# Binding a RelE/ParE family toxin from Oxalobacter

An arginine on a loop of the target meets an aspartate, a glutamate and a phenylalanine of the starting design, a 94-residue minibinder. The target is a type II toxin-antitoxin system RelE/ParE family toxin from Oxalobacter. However plausible they seem, the structures and binding effects here are computed, not measured.

Target sequence: MPKKKKLMWTRLALNDRNELFYAHADRDEAIFTDEAIDEVAEKLVTPTETGFPGRVKGTMEAGISDQLVLVYDSTDSQIRILRILSTASLP

Starting binder: SKKTLEELLDIARNGDPDISEEDVEKEIAEFLKDNAAEVESLARSTEDEDLLLDLKILLLTAFAYADSPDGAAESDIEAFERLSDVVGFPPRHQ

In silico complex, binder last:
Amino acid sequence: MPKKKKLMWTRLALNDRNELFYAHADRDEAIFTDEAIDEVAEKLVTPTETGFPGRVKGTMEAGISDQLVLVYDSTDSQIRILRILSTASLP
Amino acid sequence: SKKTLEELLDIARNGDPDISEEDVEKEIAEFLKDNAAEVESLARSTEDEDLLLDLKILLLTAFAYADSPDGAAESDIEAFERLSDVVGFPPRHQ
């Protein structure tokens, strides 16, 4: 039976999440995005969910939206959320 | 102005409201460019998992700069890729 890994957030990832929340002008959009972040992160702890290879070898990326990715890695026991980064290169 | 590794790790962990994210990314990319061999040696030799995690975060940040329009010419992509190999797959985990 596959084992669920524990979800671990780096301090920088929590800071990214907090800054994203308070950067929104629209409170409903802030809440929606924060709930999407939580949902994507929670799905990563099951063995059936996979992301895409990240920019740094040994990391993975999971899409939160067209504009945001959750960058993570895994150890034997943990899924470690490293950063939440924008995919946008827009002006 | 030059920042030390410890100062950059603190910024990577905690952020800095006085420095724009792009300036932090540039500082980190410049540090890794200038110190790649020393950082690689540290990553290969350390058993400190918290340090390895912090180095992985610094690399993510350096690549964000290197992938930007202004940063590609000022970054050492090959050095970052070599660091990525070590930090992502450290010898003790292979």

Each mutant is made from the current lead, initially the starting binder, and compared with it. Mutations carry forward only when predicted binding improves.

## Helices 1 and 3 of the binder

How would you rate L53F with P90A: helpful, harmful or neutral? Harmful, by prediction. Binder Leu53 rests against target Arg80, while the binder's loop residue Pro90 has no lasting contact. The mutant cannot be placed reliably on the target, so contacts cannot explain the loss.

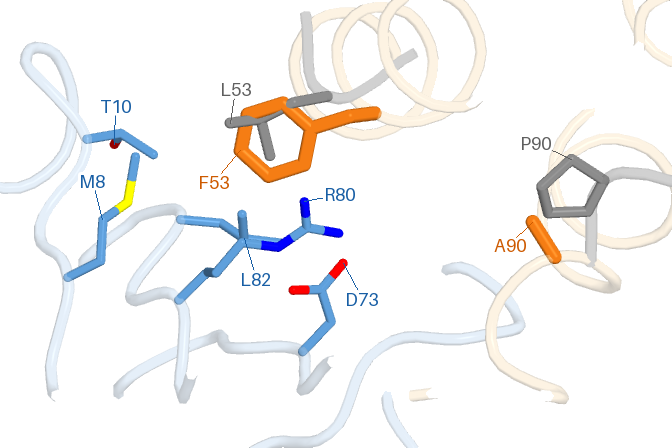
L53F and P90A, with old side chains gray, new ones orange, and target residues including Arg80 and Leu82 blue. Throughout, dashed lines are the polar contacts of just the one model drawn; a bond that most other predictions lack is treated as absent in the text.

Does F63W with D67Q hurt or help binding? It is predicted to hurt. Binder Phe63 lies against target Arg55 and Val56, and binder Asp67 forms a salt bridge with that arginine. The new pose is uncertain, but lost charge pairing or a bulkier ring could be responsible.

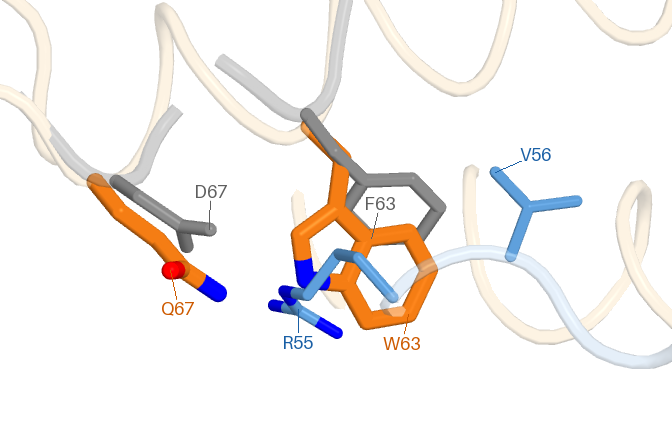
F63W and D67Q overlaid on the earlier pose, beside target Arg55 and Val56.

If only improved binders are worth making, does R13T qualify? It does not; computed binding is flat. Arginine and threonine at this helix 1 position both merely graze target Arg11 and Leu12, so little seems to be at stake.

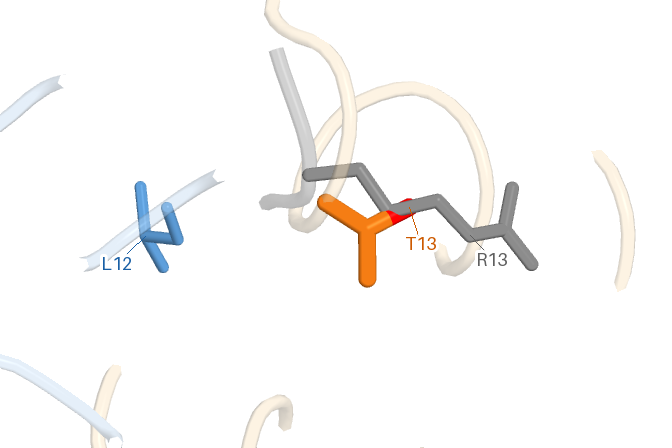
R13T beside target Leu12.

Would R13L with L59F disrupt binding? Yes, predicted binding weakens. Binder Arg13 is peripheral, and binder Leu59 only brushes target Val56. With no dependable model of the mutant complex, these light contacts leave the decline unexplained.

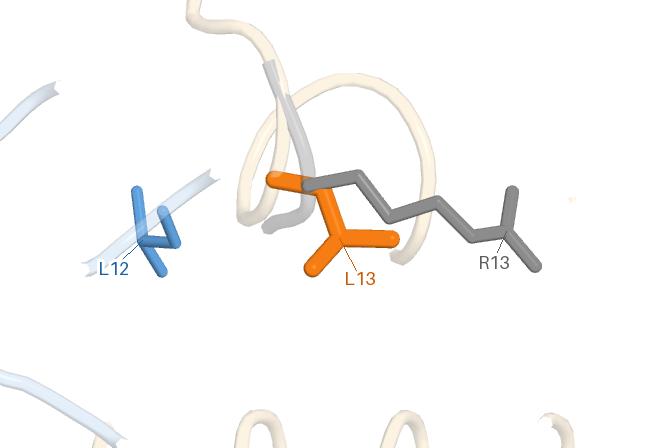
R13L overlaid on the earlier pose, beside target Leu12.

With L52V and L53F, is binding tightened or loosened? Loosened, the prediction suggests. Binder Leu52 makes no consistent target contact, while its neighbour Leu53 meets target Arg80. Valine suits helices less well than leucine and might unsettle helix 3, but the new pose is unresolved and neither mutation is isolated.

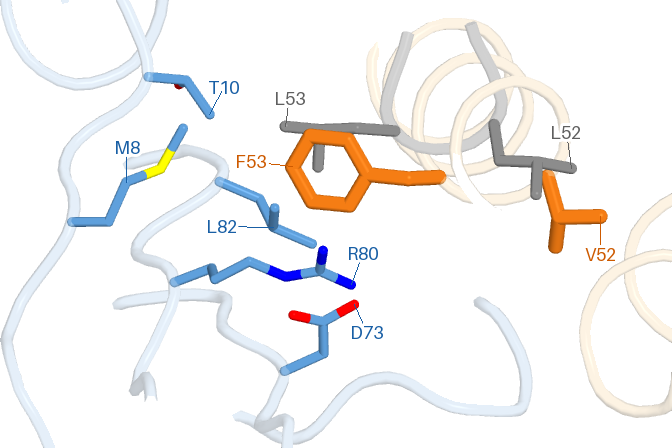
L52V and L53F with target Thr10, Arg80 and Leu82.

Is K56M with F63Y likely to hurt the interaction? Yes, the expected loss is large. Binder Lys56 touches target Thr59 and Leu82 and forms a salt bridge with target Asp73, despite the nearby positive charge of target Arg80. Methionine cannot keep that bridge, and tyrosine adds a hydroxyl to the ring facing target Arg55 and Val56. Either could matter, and no trustworthy pose emerges.

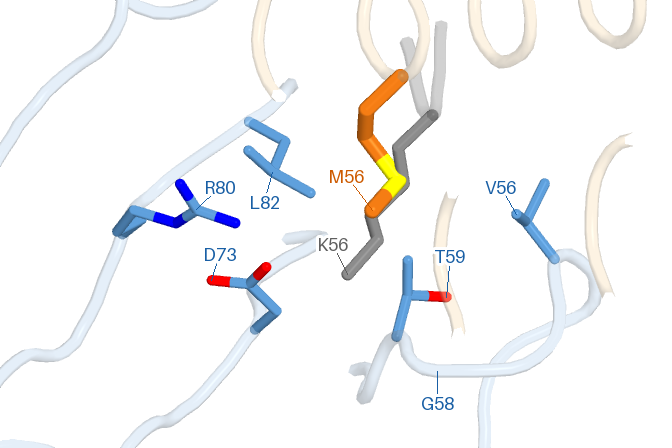
K56M among target Thr59, Asp73, Arg80 and Leu82.

Is L60D with F63Y helpful, harmful or neutral? Very harmful, as modelled. Binder Leu60 nestles among target Val56, Val71 and Leu82. The mutant's placement is uncertain, but burying a charge in this hydrophobic patch would probably be costly. F63Y appears in this large loss and the previous one, so it may share the blame.

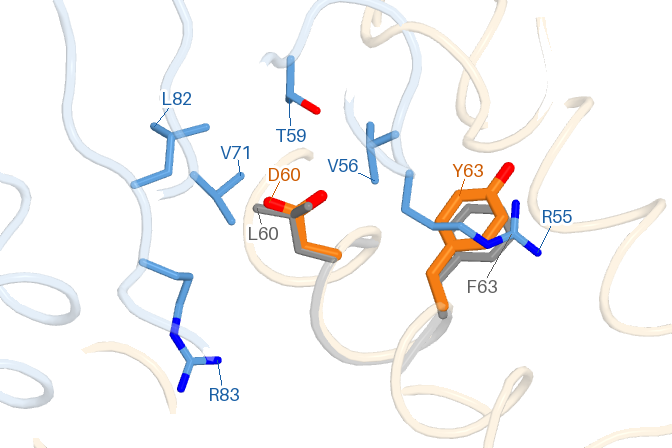
L60D and F63Y overlaid on the earlier pose, with target Arg55, Val56, Val71 and Leu82.

Does R13L with L53W help or hurt? It hurts predicted binding badly. Binder Arg13 hardly reaches the target, whereas binder Leu53 sits against target Arg80. Tryptophan may be too large there, although a paired mutation and an unreliable pose leave that unproven.

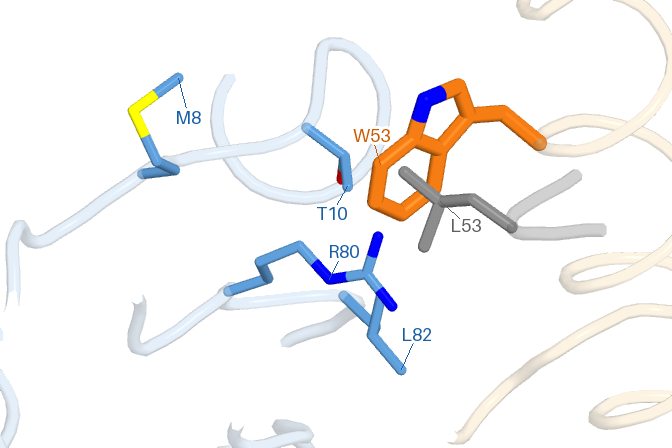
L53W with target Met8, Thr10, Arg80 and Leu82.

On a budget reserved for improvements, does R13G with F89M qualify? No, predicted binding stays about level. Binder Gly13 skims target Arg11 and Leu12, as arginine does, and also Asn15. Binder Met89 loses the phenylalanine's contact with target Lys57, while binder Ile57 gains one with target Leu12. These changes may be minor or may cancel.

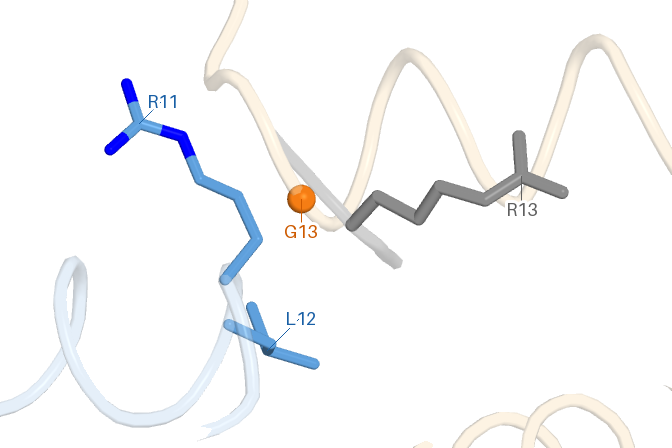
R13G beside target Arg11 and Leu12.

## The target's Arg55 loop

Would R13I with D67Q disrupt binding? Yes, computed binding falls, and the mutant has no well-defined pose. Glutamine cannot reproduce the salt bridge from binder Asp67 to target Arg55. Both mutants carrying D67Q fare worse, which suggests that the charge matters, though neither isolates it.

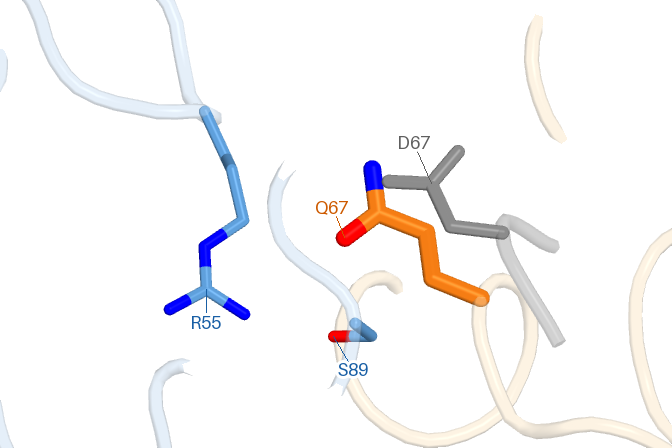
D67Q with target Arg55 and Ser89.

Does S84N tighten or loosen binding? It tightens it, by prediction. Binder Ser84, on helix 4, touches target Val56 and hydrogen-bonds to the backbone of target Lys57. Asparagine keeps both contacts, adds a hydrogen bond to the target's Arg55 backbone and leans on Lys57, although binder Asp85 stops packing against that lysine. The longer amide side chain apparently reaches more of the loop's backbone. This mutant becomes the current lead.

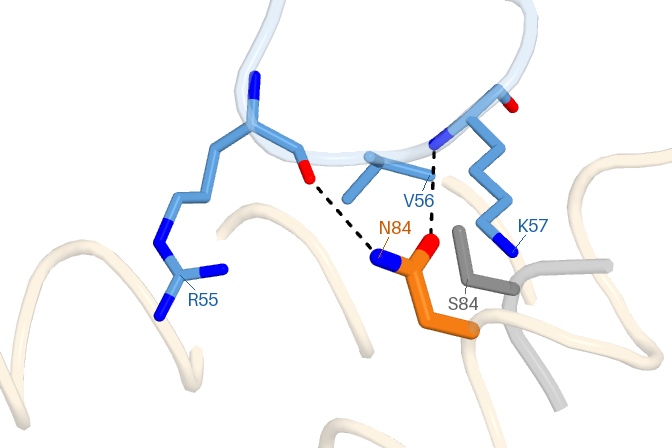
S84N beside target Arg55, Val56 and Lys57.

## The target's Arg83 strand and neighbouring helix

Is E21Q with E25D likely to hurt the interaction? No, it is expected to help. Binder Glu21 forms a salt bridge with target Arg83 but sits near the target's acidic Asp16 and Glu19. Neutral Gln21 instead settles against Glu19, and binder Asp25 takes over the bridge to Arg83, which Glu25 scarcely reaches. Together they plausibly relieve repulsion while preserving a charge pair. Both join the current lead.

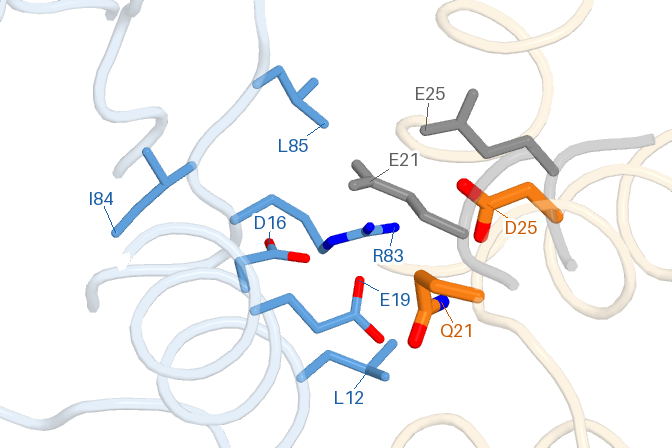
E21Q and E25D with target Asp16, Glu19 and Arg83.

How would you rate L53F with T61S: helpful, harmful or neutral? Very helpful, as computed. Binder Phe53 keeps the leucine's contact with target Arg80 and also reaches target Leu82. Binder Ser61 retains the threonine's hydrogen bond to target Arg83. Elsewhere, binder Gln21 now touches target Asn15 and hydrogen-bonds to the target's Asp16 and Leu12 backbone, while binder Ile57 leaves target Thr10.

L53F also appears in two earlier losses, so its value seems to depend on context. The smaller serine or the previously adopted mutations may let the ring fit, or its earlier partners may have caused those losses. Both mutations enter the current lead, and neither can take sole credit.

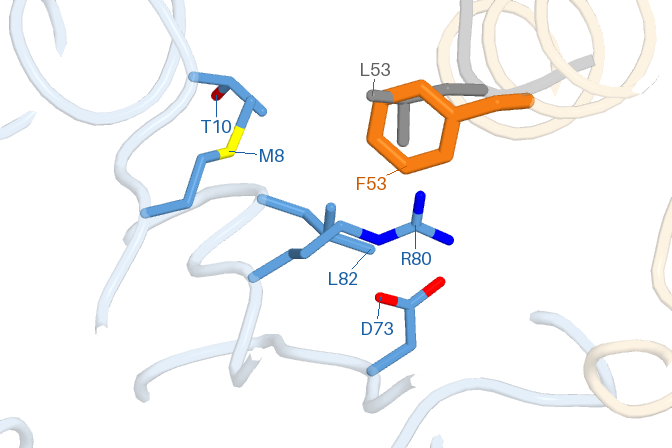
L53F with target Thr10, Arg80 and Leu82.

## The binder's loops and flanking helices

If only stronger binding earns a place, does D70P qualify? It does not; modelled binding is essentially unchanged. Neither aspartate nor proline at this binder loop position holds a target contact, which probably explains the tolerance.

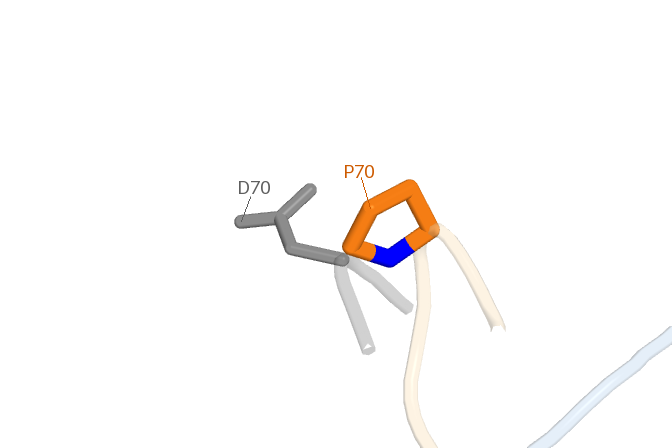
D70P, with no target residue close enough to draw.

Would I11W with E81Q disrupt binding? Yes, severely, according to the prediction. Binder Gln81 loses the glutamate's salt bridge to target Arg55, and binder Trp11 loses the isoleucine's faint contact with target Leu12. Binder Gln21 also gives up its hydrogen bonds to target Leu12 and Asp16 and its packing against Asn15. New contacts from binder Asp67 and Ile77 to target Leu90 do not compensate. The binder may shift because of the missing charge, the added bulk or both.

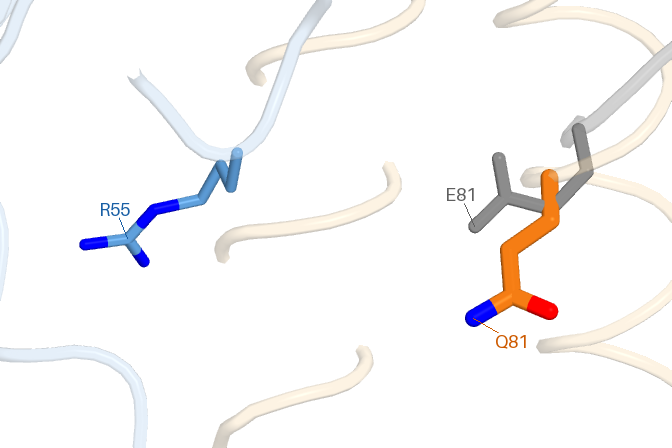
E81Q beside target Arg55.

With P91D, is binding tightened or loosened? Neither, as far as the prediction shows. Proline and aspartate alike make no persistent target contact from this position in the binder's tail, so the added charge seemingly goes unused.

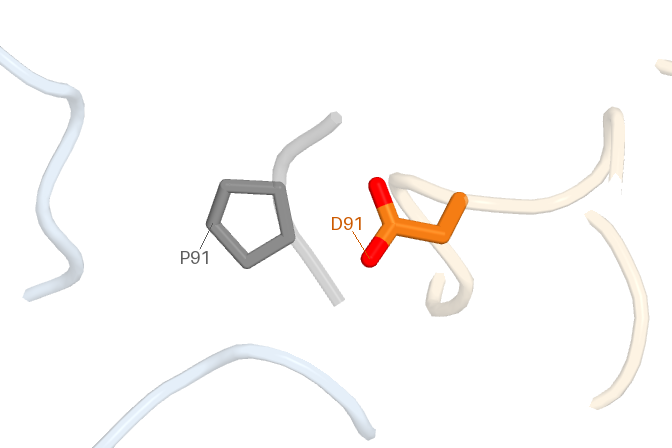
P91D, with the old binder overlaid on the new pose and no target residue close enough to draw.

## The whole interface

The best design carries E21Q, E25D, L53F, T61S and S84N. Its predicted binding is far better than the starting binder's, and its interface is modelled with confidence.

Final binder: SKKTLEELLDIARNGDPDISQEDVDKEIAEFLKDNAAEVESLARSTEDEDLLFDLKILLLSAFAYADSPDGAAESDIEAFERLNDVVGFPPRHQ

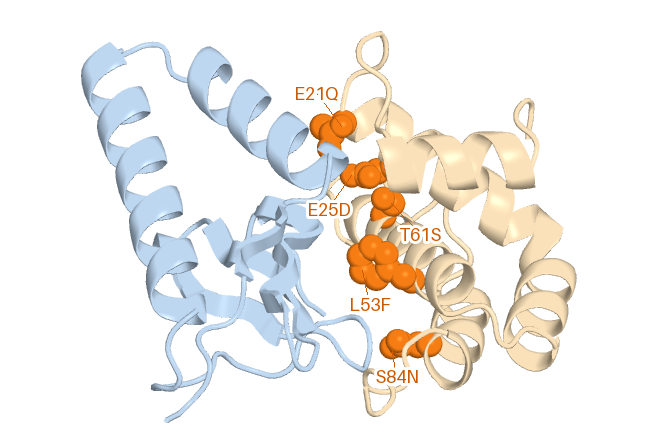
The final complex, with the target pale blue, the binder pale orange and side chains that differ from the start as orange spheres.

The predictions favor a hydrophobic face on binder helix 3. Leu60 sits at its centre, against target Val56, Val71 and Leu82. Binder Phe63 covers target Arg55 and Val56, and binder Phe53, in the company of Ser61, covers target Arg80 and Leu82.

Around that face, they favor complementary charges: binder Asp67 and Glu81 for target Arg55, binder Lys56 for target Asp73, binder Asp25 for target Arg83, and binder Asp85 for target Lys57. Neutral polar side chains supply hydrogen bonds, with binder Asn84 reaching the target's loop backbone, Gln21 its acidic helix, and Ser61 its Arg83.

The predictions argue against a charge at binder position 60, an acid at 21, neutralizing 56, 67 or 81, tryptophan at 11 or 53, and enlarging the ring at 63. Each of these cautions rests on paired mutations, so it remains an inference. Changes at the binder's noncontacting loop positions 70 and 91 bring no predicted gain.